# Side-chain swaps in a nanobody against an ANTAR domain-containing protein

The target is an ANTAR domain-containing protein from Actinomycetes.

Target sequence: MTVLLDDAVTSALSHIRTGSPEHVREDLREALTSTGPVPREAIAYVEAADEHLAYGEVMEARMLLTVAHRLLAPSPLQPAAVQPAVVLPTQVSPPTTPIRV

Starting nanobody, numbered sequentially along the chain: QVKLQESGGGLVQPGESLTLSCAVSVRISASWVVGWYRQAPGKQREMVASIFGRSLINYLDSVKGRFTVSRDNTKNTVKLQMNSLKPEDTAIYYCNANHPLPGIRADYWGQGTQVTVSS

The predicted pose of the binder on its target:
Amino acid sequence: MTVLLDDAVTSALSHIRTGSPEHVREDLREALTSTGPVPREAIAYVEAADEHLAYGEVMEARMLLTVAHRLLAPSPLQPAAVQPAVVLPTQVSPPTTPIRV
Amino acid sequence: QVKLQESGGGLVQPGESLTLSCAVSVRISASWVVGWYRQAPGKQREMVASIFGRSLINYLDSVKGRFTVSRDNTKNTVKLQMNSLKPEDTAIYYCNANHPLPGIRADYWGQGTQVTVSS
């Protein structure tokens, strides 16, 4: 039986506040091992969410799964990609805080 | 406040190897995009390698097959293994960590470490 990643992410979002984090994590991991062709970025967001769930960080996991869900939706547009060079920050200030003596 | 500190730069001959290391002052989870940029004199800063999650790794085309980026979350470090170095790789190398989510948007840079490859 193949578990689609989109179905697993949707189910996780439904259960993440009321279910056991371990059950949510198990479902996500199972889907990751059996996933078909999906955007690489969606996989990365699900992996990140799984790590946050391991630390009990449910709010962070929900935000990441929400992005994964969007990336897995039927795409009339190209998938959003995380491109560090393209998404260079608007605030680049390496020495940003006072140095203490 | 997150601090990034690069180390491992230096002067080497063409064909040699260097390993850059970046120490991060706090835990950076898999939800952060971490990686390496470089800037040569008179050039714009360019992405060299990045990691997001466990499996999304990107490289600048000119370094593919020669450079390897990795992260060790238990030691809060990001490394760049640079093999088969060429004079064209001469630059200041910067460690970067940024968060891709719009509501969090954080971006941190190290001070840079010089890599010089001379004949």

All structures and outcomes here are computed, and none is measured by experiment.

## The CDR1 and CDR3 contacts

When R27K, S50T and L101F are modeled together, the complex is destabilized, and the starting design remains the running best. Originally, binder Arg27 pairs with target Glu57 and lies against Tyr55, binder Leu101 rests on target Met63 and Leu64, and binder Ser50 makes no steady contact. The variant has no reliable pose, and no single swap can be blamed.

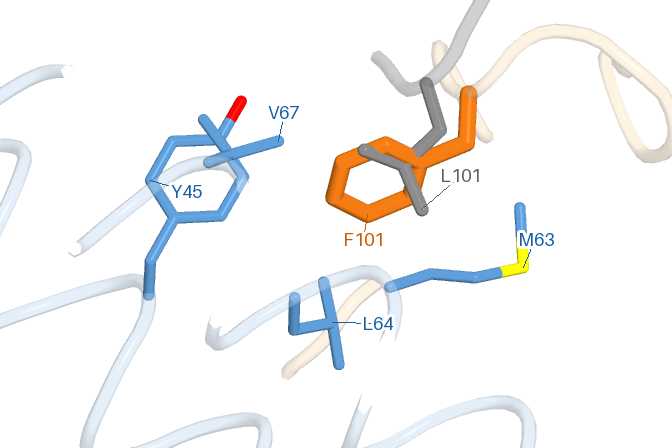
L101F is shown near target Tyr45, Met63 and Leu64, with the old side chain gray, the new one orange and target residues blue. Only one of the repeated predictions is pictured each time, with dashes for its possible hydrogen bonds; the text counts only contacts that most of the models share.

I104V is predicted to leave binding about the same and is not kept. Binder Ile104 leans on target Met63, which the shorter valine only grazes in a shifted pose, suggesting that this contact contributes little.

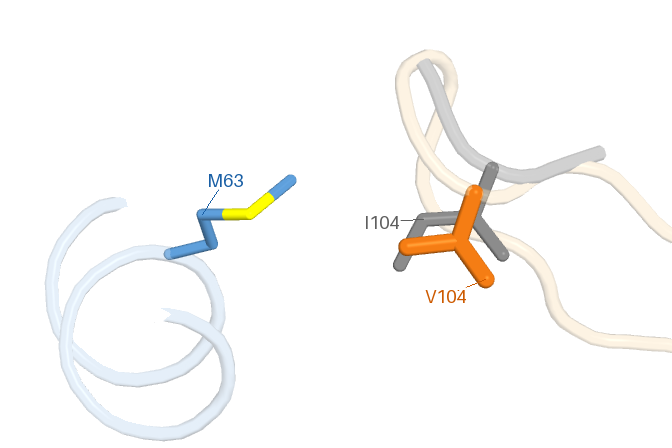
I104V is shown beside target Met63.

After S29T, the predicted affinity is essentially the same, so serine stays. Threonine preserves the hydrogen bond to target His52 and adds packing against it as the pose shifts, without evident benefit.

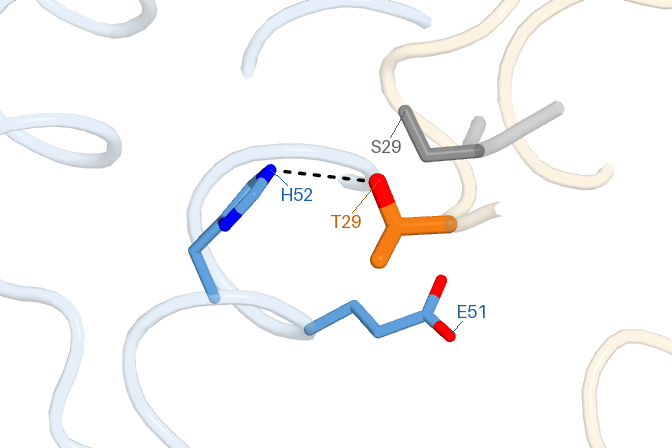
S29T is shown with target Glu51 and His52.

## The helix face at target Glu47 and Glu51

In the R54H variant, the binder's modeled hold is about unchanged, and the swap is dropped. Binder Arg54 lies against target Glu47 and shares a backbone hydrogen bond with it, whereas histidine bonds to target Glu51. The binder also moves, bringing its Ser50 onto target Pro89, so gains may offset losses.

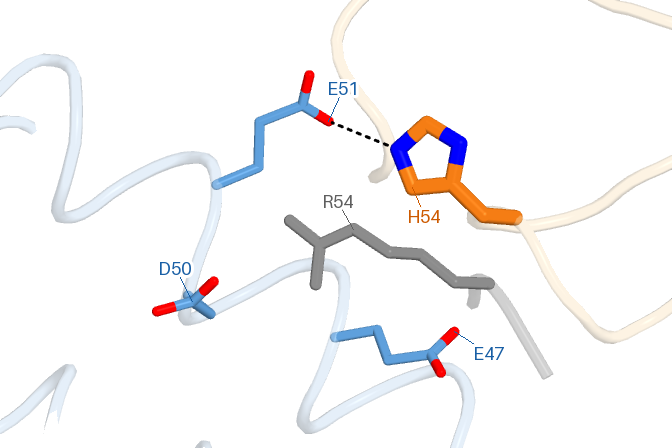
R54H is shown with target Glu47, Asp50 and Glu51.

Benchmarked against the running best, the S55Y variant ranks lower for predicted binding and is discarded. Binder Ser55 holds target Glu47 through hydrogen bonds, one involving backbone. With tyrosine no dependable pose emerges, perhaps because the ring cannot fit where a small hydroxyl does.

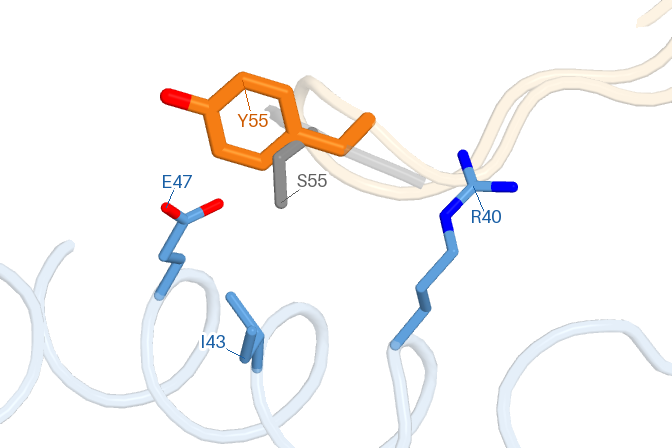
S55Y is shown with target Arg40, Ile43 and Glu47.

The binder bearing A30N is expected to stick less well than the running best, which stands. Binder Ala30 sits against target Ala48 and makes a backbone hydrogen bond with target Glu51. The variant's placement is uncertain, but asparagine may be too large or polar for so close an approach.

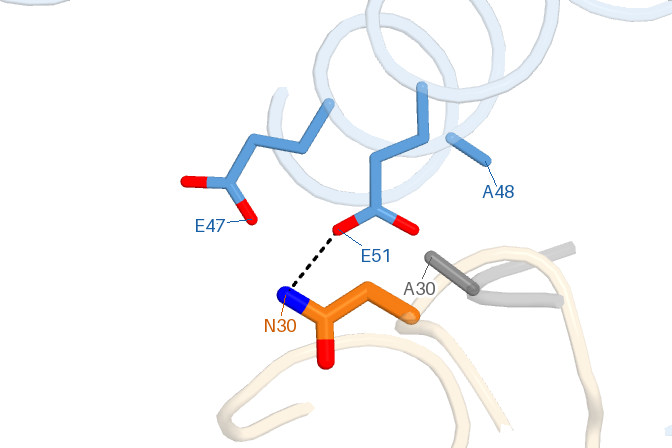
A30N is shown with target Glu47, Ala48 and Glu51.

When G53D is modeled, the complex is about as stable as before, and glycine is retained. Binder Gly53 only brushes target Ala44 and Glu47. Aspartate packs against Ala44 but brings its negative charge near Glu47, and in the shifted pose binder Arg54 loses its backbone bond to that glutamate. These effects plausibly cancel.

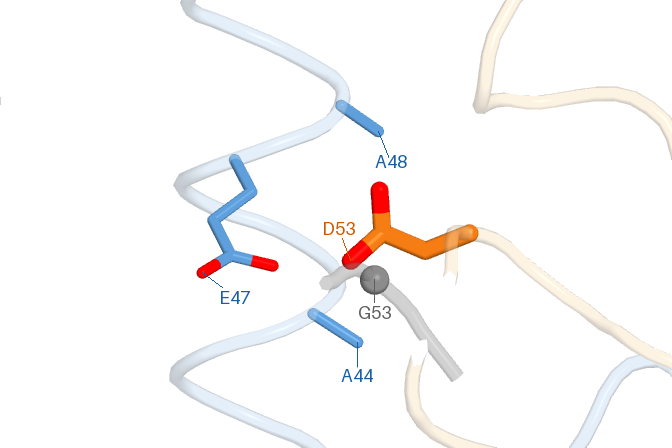
G53D is shown with target Ala44, Glu47 and Ala48.

## The surface around target Ala44 and Tyr45

F52S is predicted to make the nanobody bind worse and is not adopted. Binder Phe52 in CDR2 covers target Ala44 and Tyr45. Serine yields no convincing pose, probably because it removes most of that nonpolar surface.

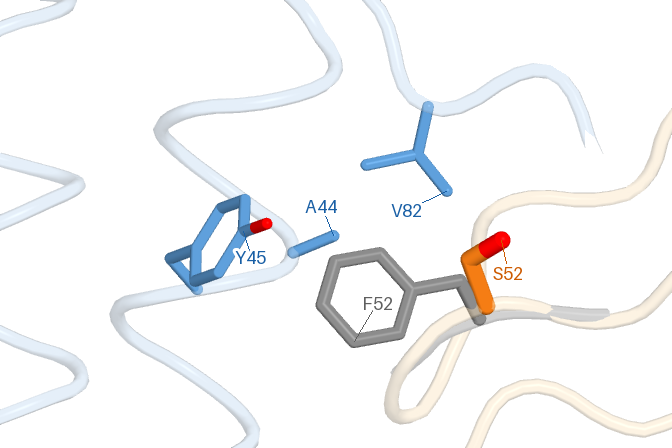
F52S is shown with target Ala44, Tyr45 and Val82.

After L56N, the computed affinity is about the same, and leucine stays. Binder Leu56 lies across target Arg40, Glu41 and Ala44. In a shifted pose, asparagine keeps the Ala44 contact and hydrogen-bonds to Arg40, as binder Asn58 now does too. Polar bonds appear able to replace some packing here.

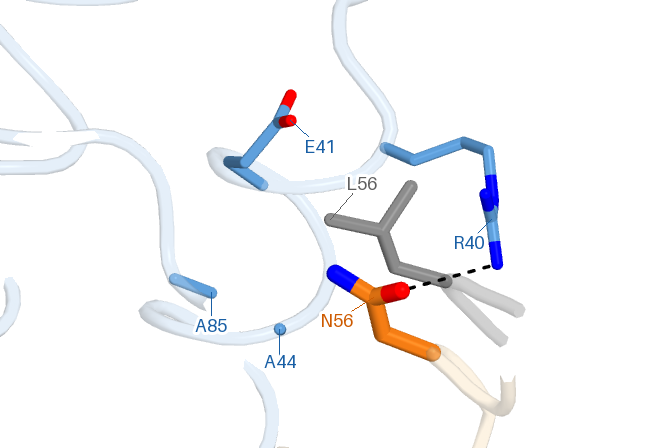
L56N is shown with target Arg40, Glu41 and Ala44.

In the F52I variant, the predicted hold is weaker, so phenylalanine remains. Isoleucine is hydrophobic, yet the binder cannot be placed with confidence. Target Ala44 and Tyr45 may need the reach or flat face of a ring.

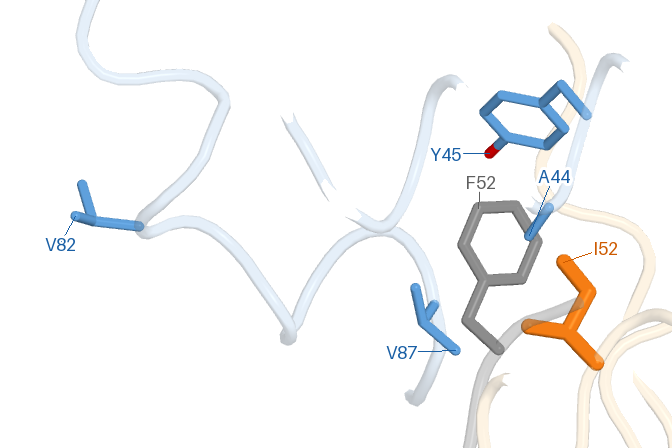
F52I is shown with target Ala44, Tyr45, Val82 and Val87.

Against the running best, the variant with R27Q, R54T and P100L ranks lower for predicted binding and is set aside. It removes two binder arginines that meet target Glu57 and Glu47, along with a proline that scarcely reaches target Tyr45. Losing positive charge beside glutamates may be costly, but the pose is unresolved and the swaps cannot be separated.

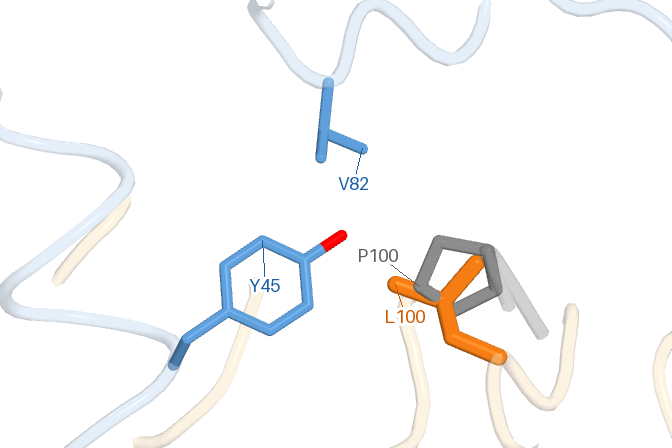
P100L is shown with target Tyr45 and Val82.

The binder bearing G53A is predicted to stick far better and becomes the running best. Where glycine hardly meets the target, alanine settles against target Ala44 and Ala48 as the pose adjusts. Its methyl group likely fills a small gap without the charge that aspartate brings near target Glu47.

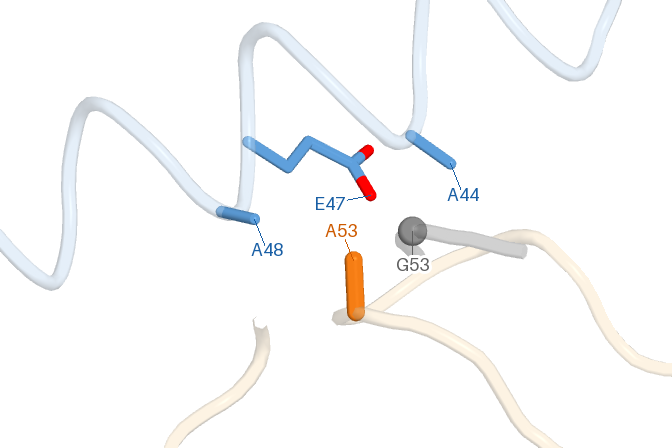
G53A is shown with target Ala44, Glu47 and Ala48.

## Target His52, Met63, Leu64 and their surroundings

When L101I is modeled on the G53A design, the complex is destabilized, and the swap is dropped. Binder Leu101 reaches both target Met63 and Leu64, while isoleucine, in a shifted pose, keeps only Met63. Branching nearer the backbone seems to suit this nonpolar patch less well.

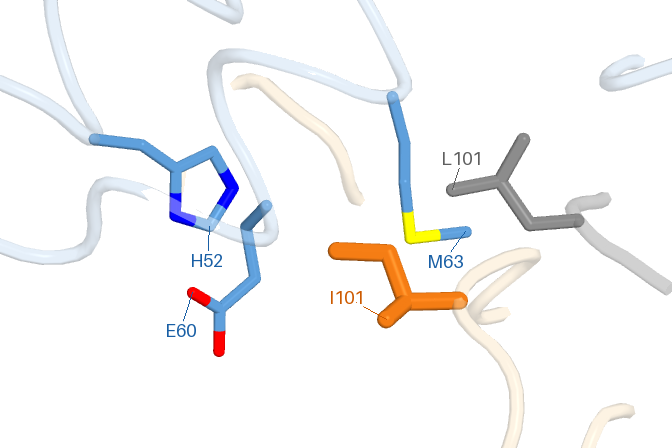
L101I is shown with target His52, Glu60 and Met63.

Together, R54V, S55G and L101D make predicted binding far worse, and none is kept. Binder Arg54 and Ser55 had engaged target Glu47, and the aspartate replaces a leucine lying on target Met63 and Leu64. No trustworthy pose results. Lost polar contacts and a charge on a nonpolar patch could both contribute.

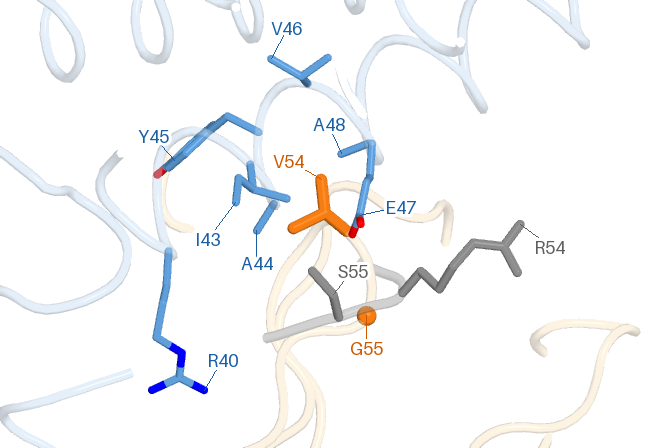
R54V and S55G are shown with target Arg40, Ile43, Ala44 and Glu47.

After R27K, S31Y and F52M, the computed affinity is far lower, and the running best stands. Binder Lys27 keeps the salt bridge to target Glu57 but loses Tyr55. Binder Tyr31 lies against target His52 and Leu64 without serine's hydrogen bond, and binder Met52 keeps target Ala44 and Tyr45 but loses Val86, which phenylalanine reaches in the running best. The pose shifts, and binder Leu101 leaves target Met63. The cost may be spread across these losses.

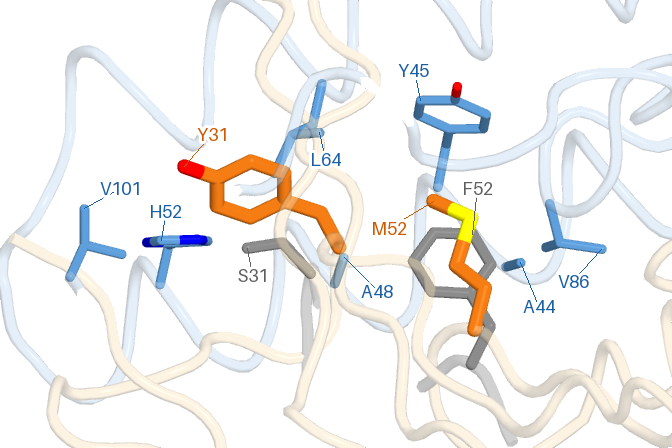
F52M and S31Y are shown with target Ala44, Tyr45, His52 and Leu64.

With S31Y alone, the modeled hold is weaker, and the swap is not carried forward. Binder Ser31 hydrogen-bonds to target His52 and touches Leu64. Tyrosine packs against both and has a backbone bond with His52, but the binder moves and its Ala30 loses the backbone bond to target Glu51. The ring may push CDR1 out of place. The smaller loss suggests that R27K, F52M or both add to the previous variant's cost.

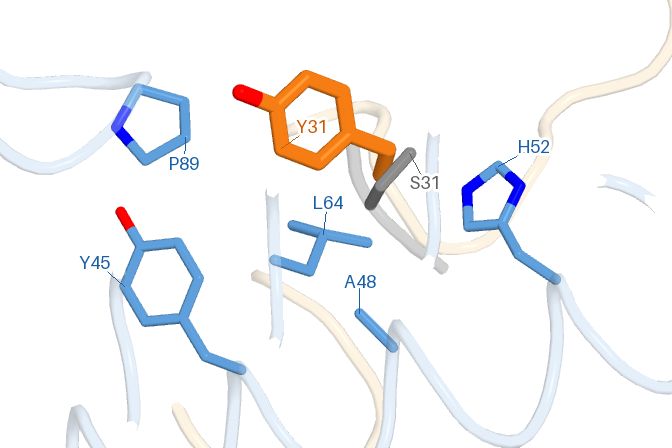
S31Y is shown with target Ala48, His52 and Leu64.

Benchmarked against the running best, the variant with A30G, V34L and P100L ranks higher for predicted binding, and all three swaps are kept. Binder Gly30 gives up alanine's packing on target Ala48 and Glu51 but retains the backbone bond to Glu51. Binder Leu100 meets target Tyr45, whereas proline had rested on target Val86, and binder position 34 has no steady contact before or after. In the new pose, binder Ser31 gains a backbone bond with target His52, binder Ala53 reaches target Glu47, and framework Arg71 forms a salt bridge with target Glu51. The loops may seat more closely, though no one swap can take the credit.

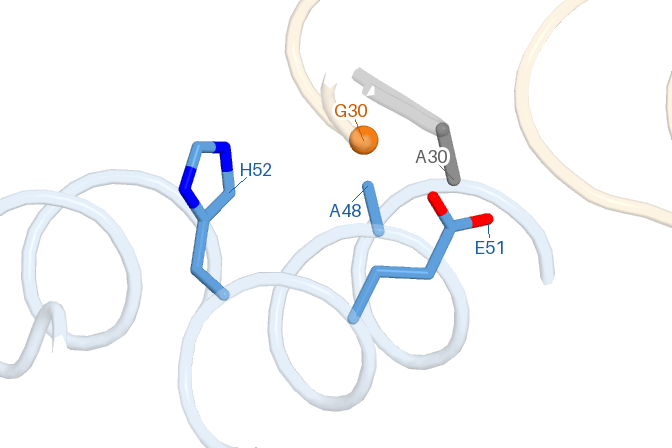
A30G is shown with target Ala48, Glu51 and His52.

The binder bearing S31A is expected to stick better than the running best and replaces it. Alanine loses serine's side-chain hydrogen bond and packing with target His52, keeps the backbone bond and touches target Leu64. Elsewhere, binder Ser29 gains packing on target Glu51 and binder Asn58 bonds to target Arg40, while binder Asn73 loses a hydrogen bond to Glu51. Given the tyrosine result, small size seems to matter more here than a hydroxyl.

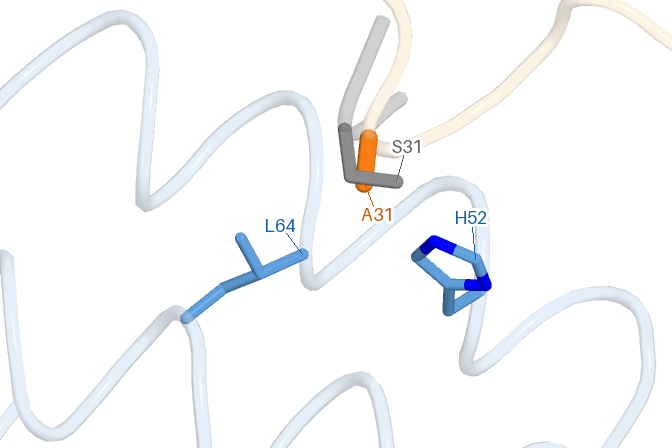
S31A is shown with target His52 and Leu64.

When R27K, S55K and L101S are modeled, the complex is greatly destabilized, and none is retained. In the running best, binder Leu101 contacts target Glu60, Met63, Leu64 and Val101, with a backbone bond to target Arg100. Serine is unlikely to cover that surface, but the other swaps alter the partners of target Tyr55, Glu57 and Glu47. With no reliable pose, the cause stays open.

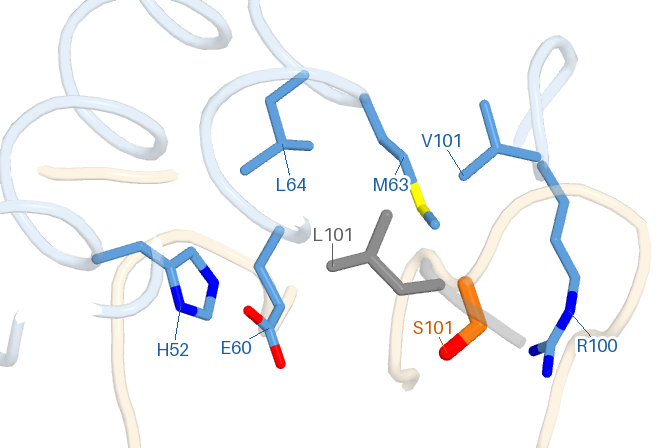
L101S is shown with target Glu60, Met63, Leu64, Arg100 and Val101.

## The interface as a whole

The overall best design carries A30G, S31A, V34L, G53A and P100L. It is predicted to bind far better than the start, with a confidently modeled interface.

Final sequence: QVKLQESGGGLVQPGESLTLSCAVSVRISGAWVLGWYRQAPGKQREMVASIFARSLINYLDSVKGRFTVSRDNTKNTVKLQMNSLKPEDTAIYYCNANHLLPGIRADYWGQGTQVTVSS

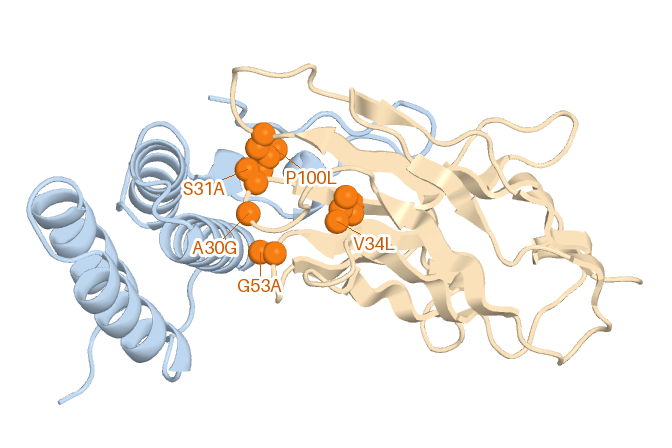
The final complex is shown with the target pale blue, the binder pale orange and side chains that differ from the start as orange spheres.

The predictions favor small binder residues against the target helix running through Ala44 to His52: alanine at 53 above all, alanine at 31 and possibly glycine at 30. Larger nonpolar residues flank them, with binder Phe52 and Leu100 on target Tyr45 and binder Leu101 on target Met63 and Leu64. Binder Arg27, Arg54 and Arg71 pair with target Glu57, Glu47 and Glu51 respectively, and binder Ser55 hydrogen-bonds to Glu47. Binder positions 29, 54, 56 and 104 tolerate the single swaps tried.

The models disfavor larger side chains at binder positions 30, 31 and 55, and the tested replacements of binder Phe52 or Leu101, even hydrophobic isoleucine. Negative charge at binder position 53 is also best avoided, since it appears to cancel the predicted benefit of filling that space.